Redesigning a nanobody against a Brevibacillus pentapeptide repeat protein

The starting design is a 125-residue nanobody (VHH) that sits against loops of a pentapeptide repeat-containing protein from Brevibacillus. All structures and outcomes here are computed predictions, not measurements.

Target sequence, possibly one domain of the protein: MDELHRVPGLLGVQFAYADLEGADFRHSRLYHANFHGANMRNAVFFEKDRERFALSVAQRQQIEWKTE

Starting binder: DVQLVESGGGSVQAGGSLRLSCAASGKTDSILIMGWFRQAPGKEREGVAAGVTGARYRYYADSVKGRFTVSLDNAENTVYLQMNSLKPEDTALYYCAALDKGSESSSYPIYFDYWGQGTQVTVSS

Predicted starting complex, target first:
Amino acid sequence: MDELHRVPGLLGVQFAYADLEGADFRHSRLYHANFHGANMRNAVFFEKDRERFALSVAQRQQIEWKTE
Amino acid sequence: DVQLVESGGGSVQAGGSLRLSCAASGKTDSILIMGWFRQAPGKEREGVAAGVTGARYRYYADSVKGRFTVSLDNAENTVYLQMNSLKPEDTALYYCAALDKGSESSSYPIYFDYWGQGTQVTVSS
């Protein structure tokens, strides 16, 4: 696996300070994504993934958690 | 699996505009991010612009910020790139790409799962 096949610069900070309102992360496996400072209002996650994503307490309160 | 098909490339004089389209088909409800990359001869492929499905977040490379606009049409499973104020430096093969929701996160940077064939954009001075 070689860095030459990576695309530099795009989404490198991932979601820091991003407006992710309404984004649907159900079935997502991006557990190492950086959500620092991101707006997570009405973003959707599965409850089972609550501990799998690096989310702040405030962000978890913004999120719509789904059991299914 | 997802198939991506680009269109809208062509030749234009500097200062002109073009609009690229990319239609996704297949399991499109699994797509989290759609975006555009480009590669000029002899250069590495670089990210241009991207959007998160269902959210307002948009990414733009510094070199295109203020000139290019990415938009997503969820009903049509299509991403667009409106390219204004084109410069010769924008000449490249432009690729549509998509990141599947099921992709595992890794340390930076993120690898995209699906790629189109590319559409050529040529800007003459």
């Amino acid at each position: 696996m070689d860095e030459l096949h990576r695309v530099p610069g795009l989404l490198g900070v991932q979601f820091a300070y991003a407006d992710l309102e309404g984004a649907d992360f159900r079935h997502s496996r991006l557990y190492h994504a950086n959500f620092h400072g991101a707006n997570m209002r009405n973003a959707v996650f599965f409850e089972k993934d609550r501990e799998r994503f690096a989310l702040s307490v405030a962000q978890r309160q913004q999120i719509e958690w789904k059991t299914e | 699996d997802v198939q991506l098909v680009e269109s809208g490339g062509g030749s234009v004089q500097a200062g002109g505009s073009l609009r690229l389209s990319c239609a996704a088909s297949g399991k499109t409800d699994s797509i989290l991010i759609m975006g555009w990359f480009r590669q000029a001869p002899g250069k590495e492929r670089e990210g241009v612009a991207a959007g998160v499905t269902g959210a307002r977040y948009r990414y733009y490379a510094d070199s295109v910020k203020g000139r290019f606009t990415v938009s997503l049409d969820n009903a049509e499973n299509t991403v667009y790139l409106q390219m204004n104020s084109l410069k010769p430096e924008d000449t490249a093969l432009y690729y549509c790409a998509a990141l599947d929701k099921g992709s595992e996160s890794s340390s930076y940077p993120i690898y995209f799962d699906y790629w189109g064939q590319g559409t050529q954009v040529t800007v003459s001075s």

Numbering runs sequentially along each chain rather than following an antibody scheme. In the starting model, the binder's CDR1 lays L32 against target F25 and I33 against target L11. CDR2 covers target G9, L10, F15, A18 to L20 and A23. CDR3 forms salt bridges with target D24 and R29, while framework residues rest on target V7 and L10. Every edit is made to the binder, on the best design so far, called the current lead.

Problem: The first trial is K101->R/F112->Y, both in CDR3. K101 forms a salt bridge with target D24 and a backbone hydrogen bond with target R29, and F112 rests on target L10. Is the variant or the starting design predicted to bind more tightly?

Solution: The variant, which becomes the current lead. R101 hydrogen-bonds to the backbone of target D24 and lies against target H27, while Y112 has no steady contact. Arginine's broad, hydrogen-donating tip may suit this loop, but neither edit is tested alone.

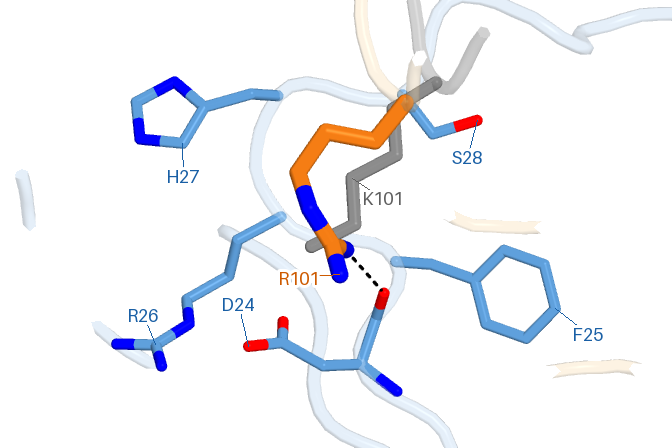
K101->R near target D24 to S28, with the old side chain gray, the new one orange and target residues blue. Each close-up shows one of several predicted models, with close polar atoms joined by dashes; a bond that most other predictions lack is treated as absent in the text.

Problem: In CDR2, Y57 touches target F15, A18 and L20 and shares a backbone hydrogen bond with target D19, while Y59 now has no steady contact. Does Y57->V/Y59->D improve predicted binding?

Solution: Yes, it goes up, and both edits are kept. The pose shifts: V57 meets target L10, A18 and D19, and D59 nestles against target G9 and L10, hydrogen-bonding to the L10 backbone. Binder Y112 also bonds to that backbone, and binder F37 and L99 reach target L11 and V13 respectively. Shedding two bulky rings may let the binder settle differently, though the credit cannot be divided.

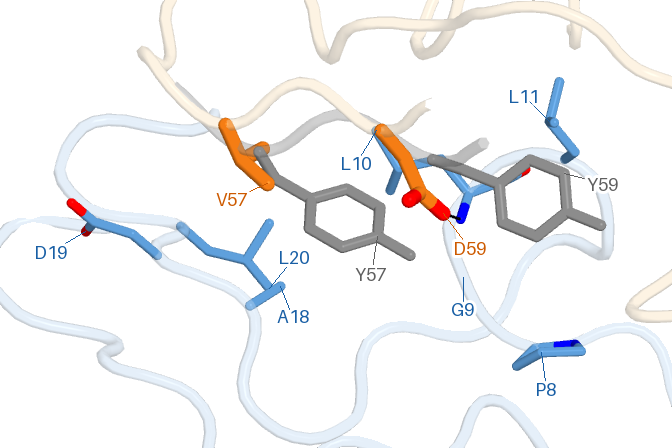
Y57->V/Y59->D near target P8 to L11 and A18 to L20.

Problem: L32 leans on target F25, and E104 in CDR3 forms a salt bridge with target R29. Does L32->N/E104->Q gain or lose predicted affinity?

Solution: It loses a great deal, with no dependable pose, so the current lead stays. Asparagine is a polar partner for an aromatic ring, and glutamine lacks the charge for a salt bridge. Either could be responsible.

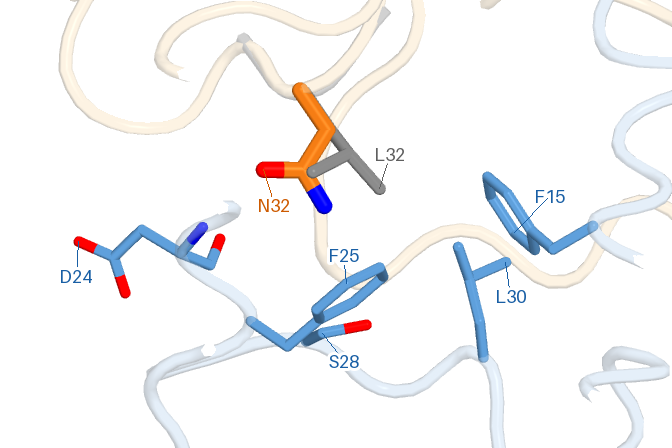
L32->N, overlaid on the earlier design's pose, near target F15, F25 and L30.

Problem: L32->W puts a large aromatic group in place of the leucine touching target F25. Is the variant expected to be at least as good as the current lead?

Solution: No, it falls far short, and the model cannot place it reliably. Tryptophan is hydrophobic too, so the position probably depends on size and shape as well.

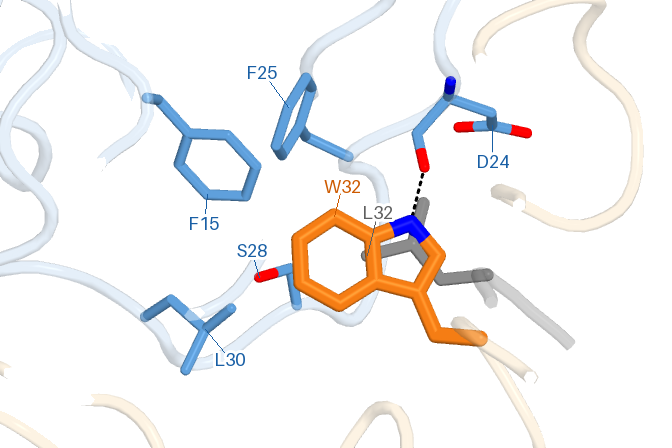
L32->W near target F15, F25 and L30.

Problem: D59 holds target G9 and L10. R101 lies along target H27 and S28, with hydrogen bonds involving the backbone at target D24, S28 and R29. Which is predicted to bind more tightly, D59->Y/R101->M or the current lead?

Solution: The current lead, by far, as the variant finds no convincing pose. The original tyrosine may no longer fit the shifted interface, and methionine lacks arginine's charge and side-chain hydrogen donors. The two effects cannot be separated.

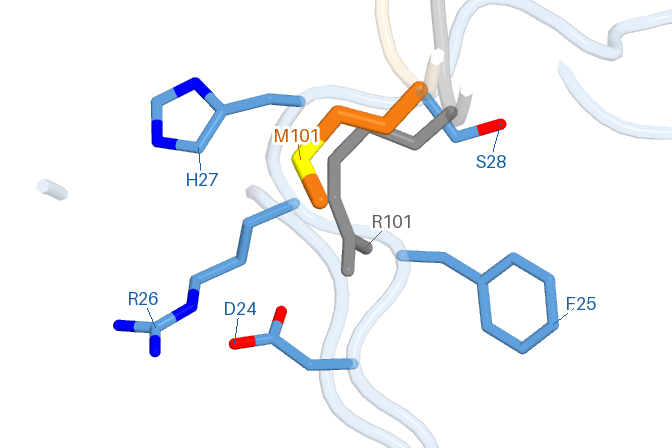
R101->M near target D24 to S28.

Problem: L32 rests on target F25, while S105 in CDR3 only grazes target V13 and L30. Does L32->V/S105->W improve predicted binding?

Solution: No, it is much worse, and the pose is uncertain. Valine may be too short to reach the ring, or tryptophan may crowd CDR3.

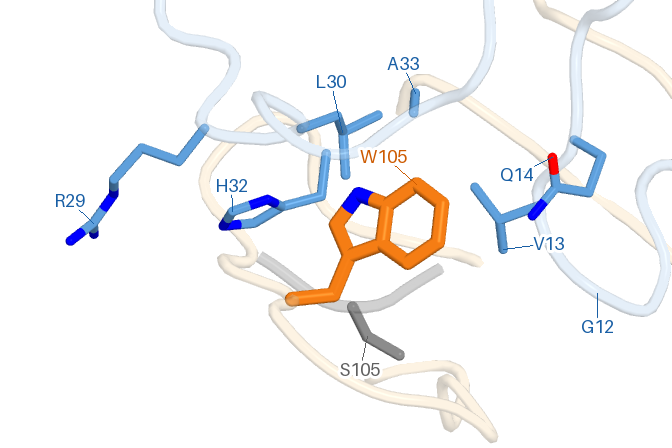
S105->W near target V13, R29, L30 and H32.

Problem: L32->F/S103->L changes the partner of target F25 and a CDR3 serine that brushes target R29 and L30. Is affinity predicted to rise or fall?

Solution: It falls steeply, with no trustworthy pose. Pairing aromatic rings can be favorable, but it takes room and a suitable angle. Either enlarged side chain might be hard to accommodate.

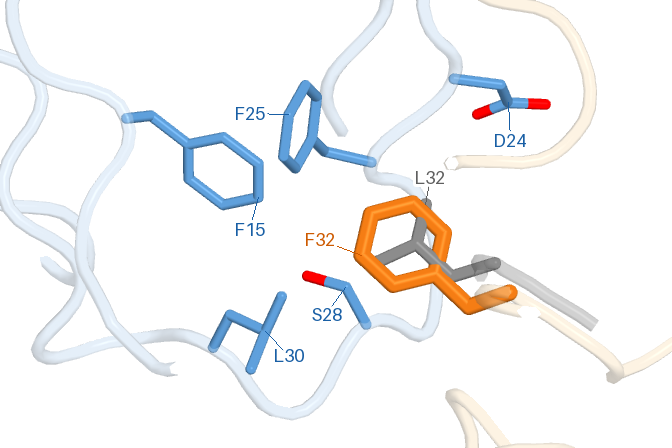
L32->F near target F15, F25 and L30.

Problem: R58 in CDR2 makes only glancing contact with target L10. Is R58->F expected to match or beat the current lead?

Solution: No, it falls well short and cannot be positioned with confidence. So faint a contact does not explain the loss. The arginine may help shape the stretch carrying binder V57 and D59.

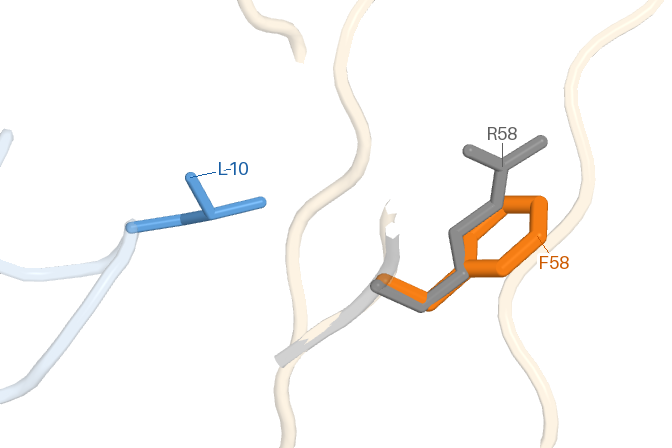
R58->F near target L10.

Problem: R101->Q replaces the arginine that runs along the target loop from D24 to R29. Does the variant or the current lead bind more tightly in the prediction?

Solution: The current lead, by a wide margin, and the variant has no reliable pose. Glutamine can donate hydrogen bonds but is shorter and neutral, which suggests that reach, positive charge or both matter.

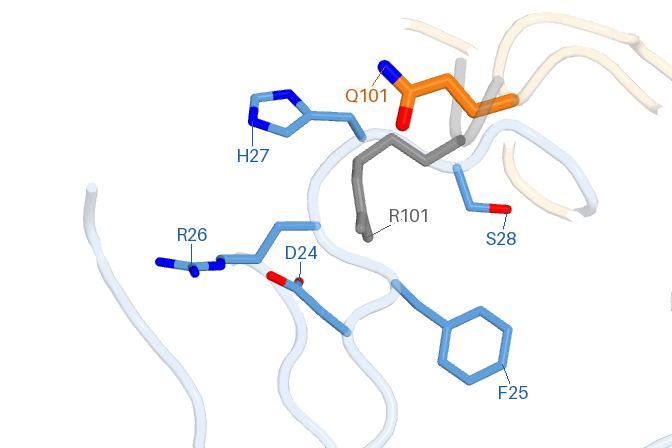
R101->Q near target D24 to S28.

Problem: L32->P swaps the leucine against target F25 for proline. Is the variant predicted to bind better?

Solution: No, far worse, with no clear placement on the target. Proline has less reach and restricts the backbone, so it may both lose the contact and distort CDR1.

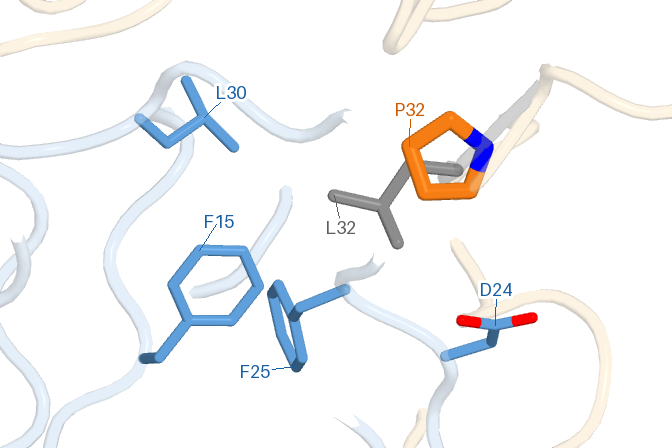
L32->P, overlaid on the earlier design's pose, near target F15, F25 and L30.

Problem: S103 lightly touches target R29 and L30. Does S103->T gain or lose predicted affinity?

Solution: It gains a great deal and becomes the current lead. T103 presses against target L30, and binder Y108 now contacts target V13 and Q14, with a hydrogen bond to the V13 backbone. Threonine keeps the hydroxyl and adds a methyl group, which plausibly fills a small gap and steadies CDR3. The earlier leucine here may have been too large, though it came with another edit.

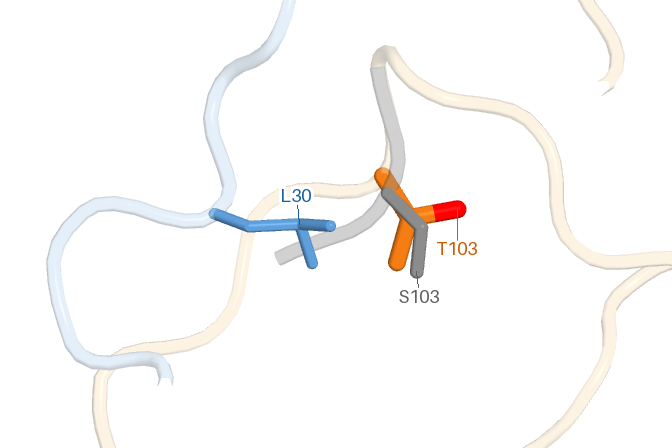
S103->T near target L30.

Problem: I110 in CDR3 touches target V13 and L30. Is I110->L expected to do at least as well as the current lead?

Solution: No, it falls short and is dropped. L110 still touches target V13 and gains a backbone hydrogen bond with target G12, but leaves target L30. Binder Y108 picks up target H32 while losing its contact and hydrogen bond with target N34. Leucine branches farther from the backbone than isoleucine, which may be enough to reseat the loop.

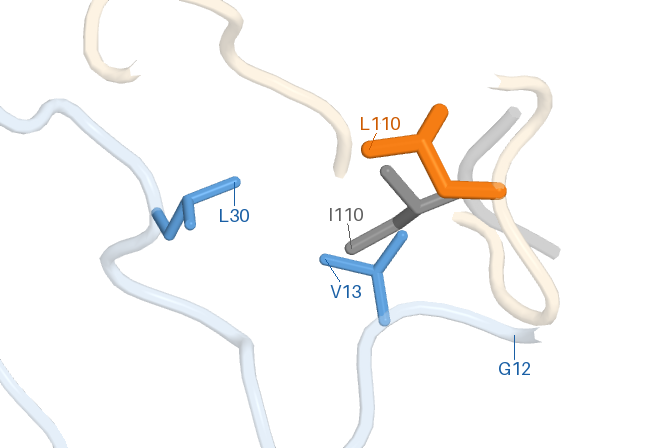
I110->L near target G12, V13 and L30.

Problem: Y108 in CDR3 lies against target V13, Q14, A33 and N34, hydrogen-bonding to the backbone of V13 and N34. Y112 touches target L11 and V13 and bonds to the target L10 backbone. Which is predicted to bind more tightly, Y108->L/Y112->P or the current lead?

Solution: The current lead, by far. L108 has no lasting contact, and P112 only skims target L11. Binder I33 gains target L10 and L11, but binder D59, L99 and I110 lose target G9, V13 and L30 respectively. Removing both rings and their hydroxyls probably loosens the interface, though each edit's share is unknown.

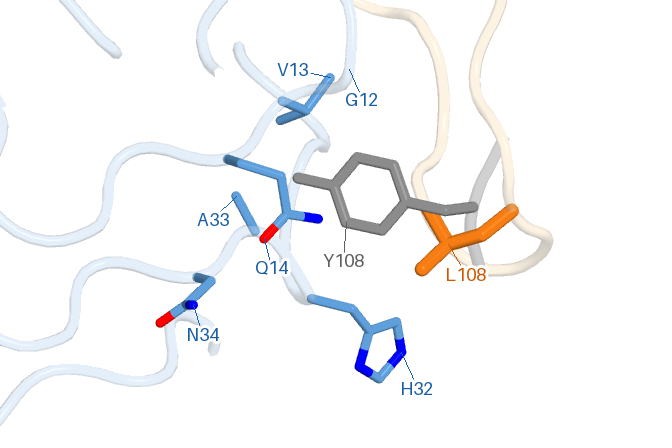
Y108->L near target V13, Q14, A33 and N34.

Problem: In CDR3, L99 rests on target V13, and G102 just brushes target H27, S28 and R29. Does L99->V/G102->L improve predicted binding?

Solution: No, it drops sharply, and no credible pose emerges. Valine may not reach its partner, or the loop may need glycine's small size and flexibility beside binder R101.

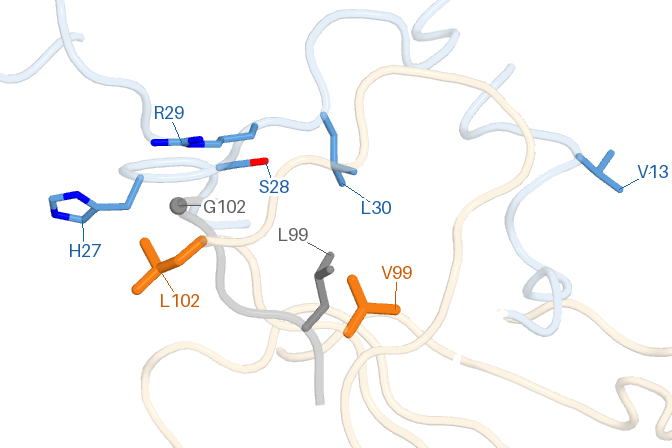
L99->V/G102->L near target V13 and H27 to L30.

Problem: V57 contacts target L10, A18 and D19, and Y108 spans target V13, Q14, A33 and N34. Does V57->I/Y108->E gain or lose predicted affinity?

Solution: It loses heavily, leaving the pose unresolved. Trading a broad ring for a charged group seems the likelier cause, but isoleucine's extra bulk cannot be excluded.

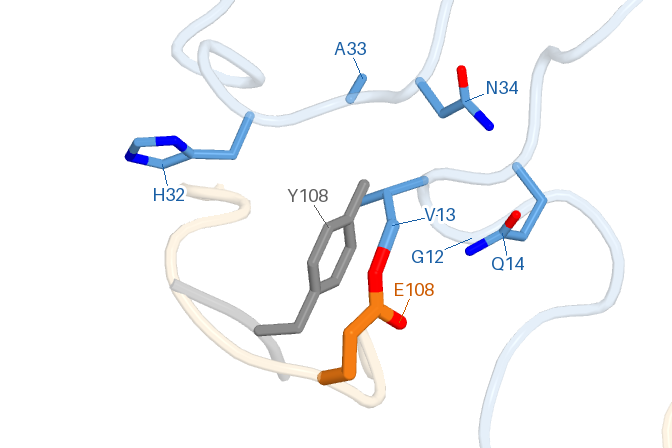
Y108->E near target V13, Q14, A33 and N34.

Problem: L32 still meets target F25, and S105 now grazes target R29 and H32. Is L32->F/S105->G expected to be at least as good as the current lead?

Solution: No, it falls far below, without a reliable pose. Phenylalanine fares poorly with a second partner edit, which casts suspicion on it, although glycine could also slacken CDR3.

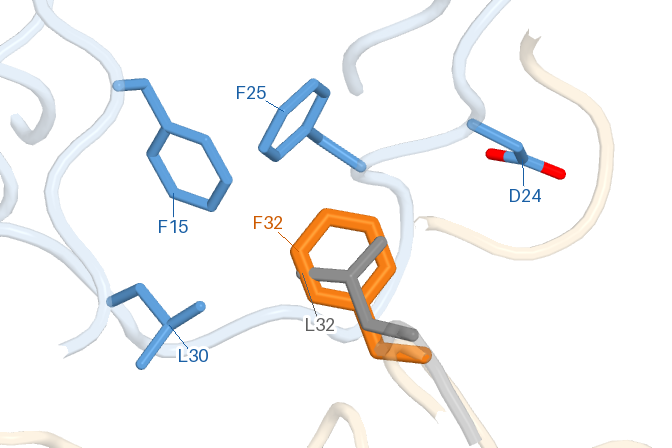
L32->F near target F15, F25 and L30.

Problem: R101->D reverses the charge of the residue lying along target D24, H27, S28 and R29. Is the variant or the current lead predicted to bind more tightly?

Solution: The current lead, by a large margin, and the variant cannot be placed with confidence. Aspartate is short, cannot donate arginine's side-chain hydrogen bonds and may be repelled by target D24. As with glutamine, reach and charge are plausible causes.

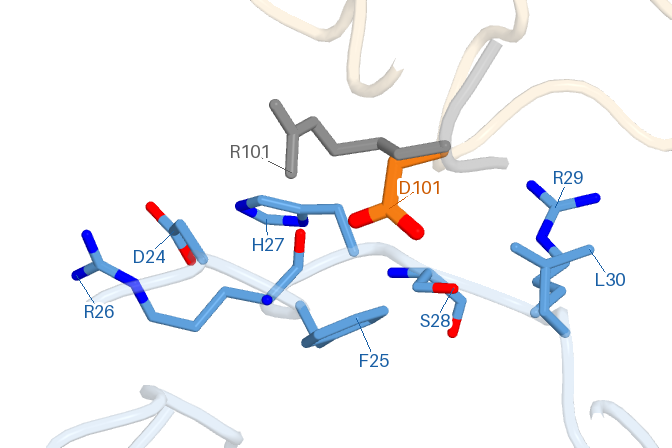
R101->D, overlaid on the earlier design's pose, near target D24 to L30.

Problem: D59 sits against target G9 and L10 and hydrogen-bonds to their backbone, while S106 in CDR3 has a faint contact with target H32. Does D59->S/S106->Y improve predicted binding?

Solution: No, it is far worse, and the pose is in doubt. Serine may not reproduce aspartate's hold on the backbone, or tyrosine may crowd CDR3.

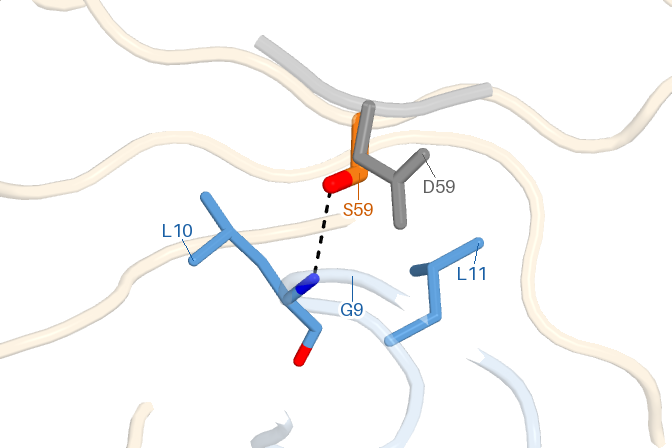
D59->S near target G9, L10 and L11.

The best design overall carries Y57->V/Y59->D/K101->R/S103->T/F112->Y. It is predicted to bind far better than the start, and its interface is modelled with confidence.

Final binder: DVQLVESGGGSVQAGGSLRLSCAASGKTDSILIMGWFRQAPGKEREGVAAGVTGARVRDYADSVKGRFTVSLDNAENTVYLQMNSLKPEDTALYYCAALDRGTESSSYPIYYDYWGQGTQVTVSS

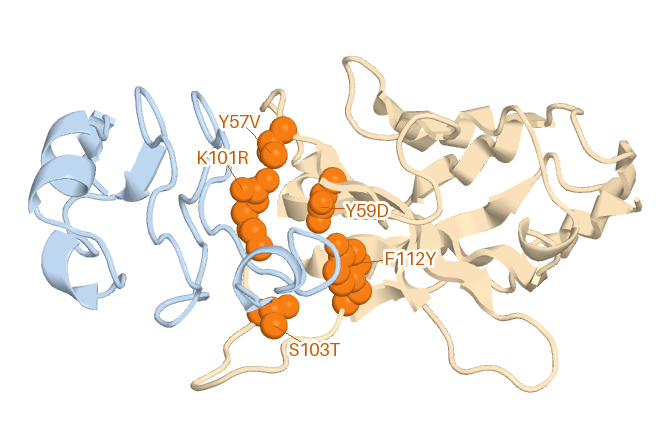
The whole final complex, with the target pale blue, the binder pale orange and side chains that differ from the start as orange spheres.

The predictions favor a binder that combines close hydrophobic fit with hydrogen bonds to the target's loop backbone. They favor binder L32 against target F25, threonine at binder 103 against target L30, and isoleucine over leucine at binder 110, bridging target V13 and L30. Binder 101 appears to need a long, positive side chain along the target's D24 to R29 loop.

Other preferences rest on paired edits and are less certain: compact valine at binder 57, aspartate at 59 for the target G9 and L10 backbone, leucine at 99 for target V13, glutamate at 104 for target R29, and tyrosines at 108 and 112 that both pack and hydrogen-bond.

The predictions argue against replacing binder L32, shortening or neutralizing binder R101, and putting bulky hydrophobic groups at lightly contacting positions such as binder 58, 102, 103, 105 and 106, although only 58 is tested that way alone. Near target L30, they favor adding as little as a methyl group.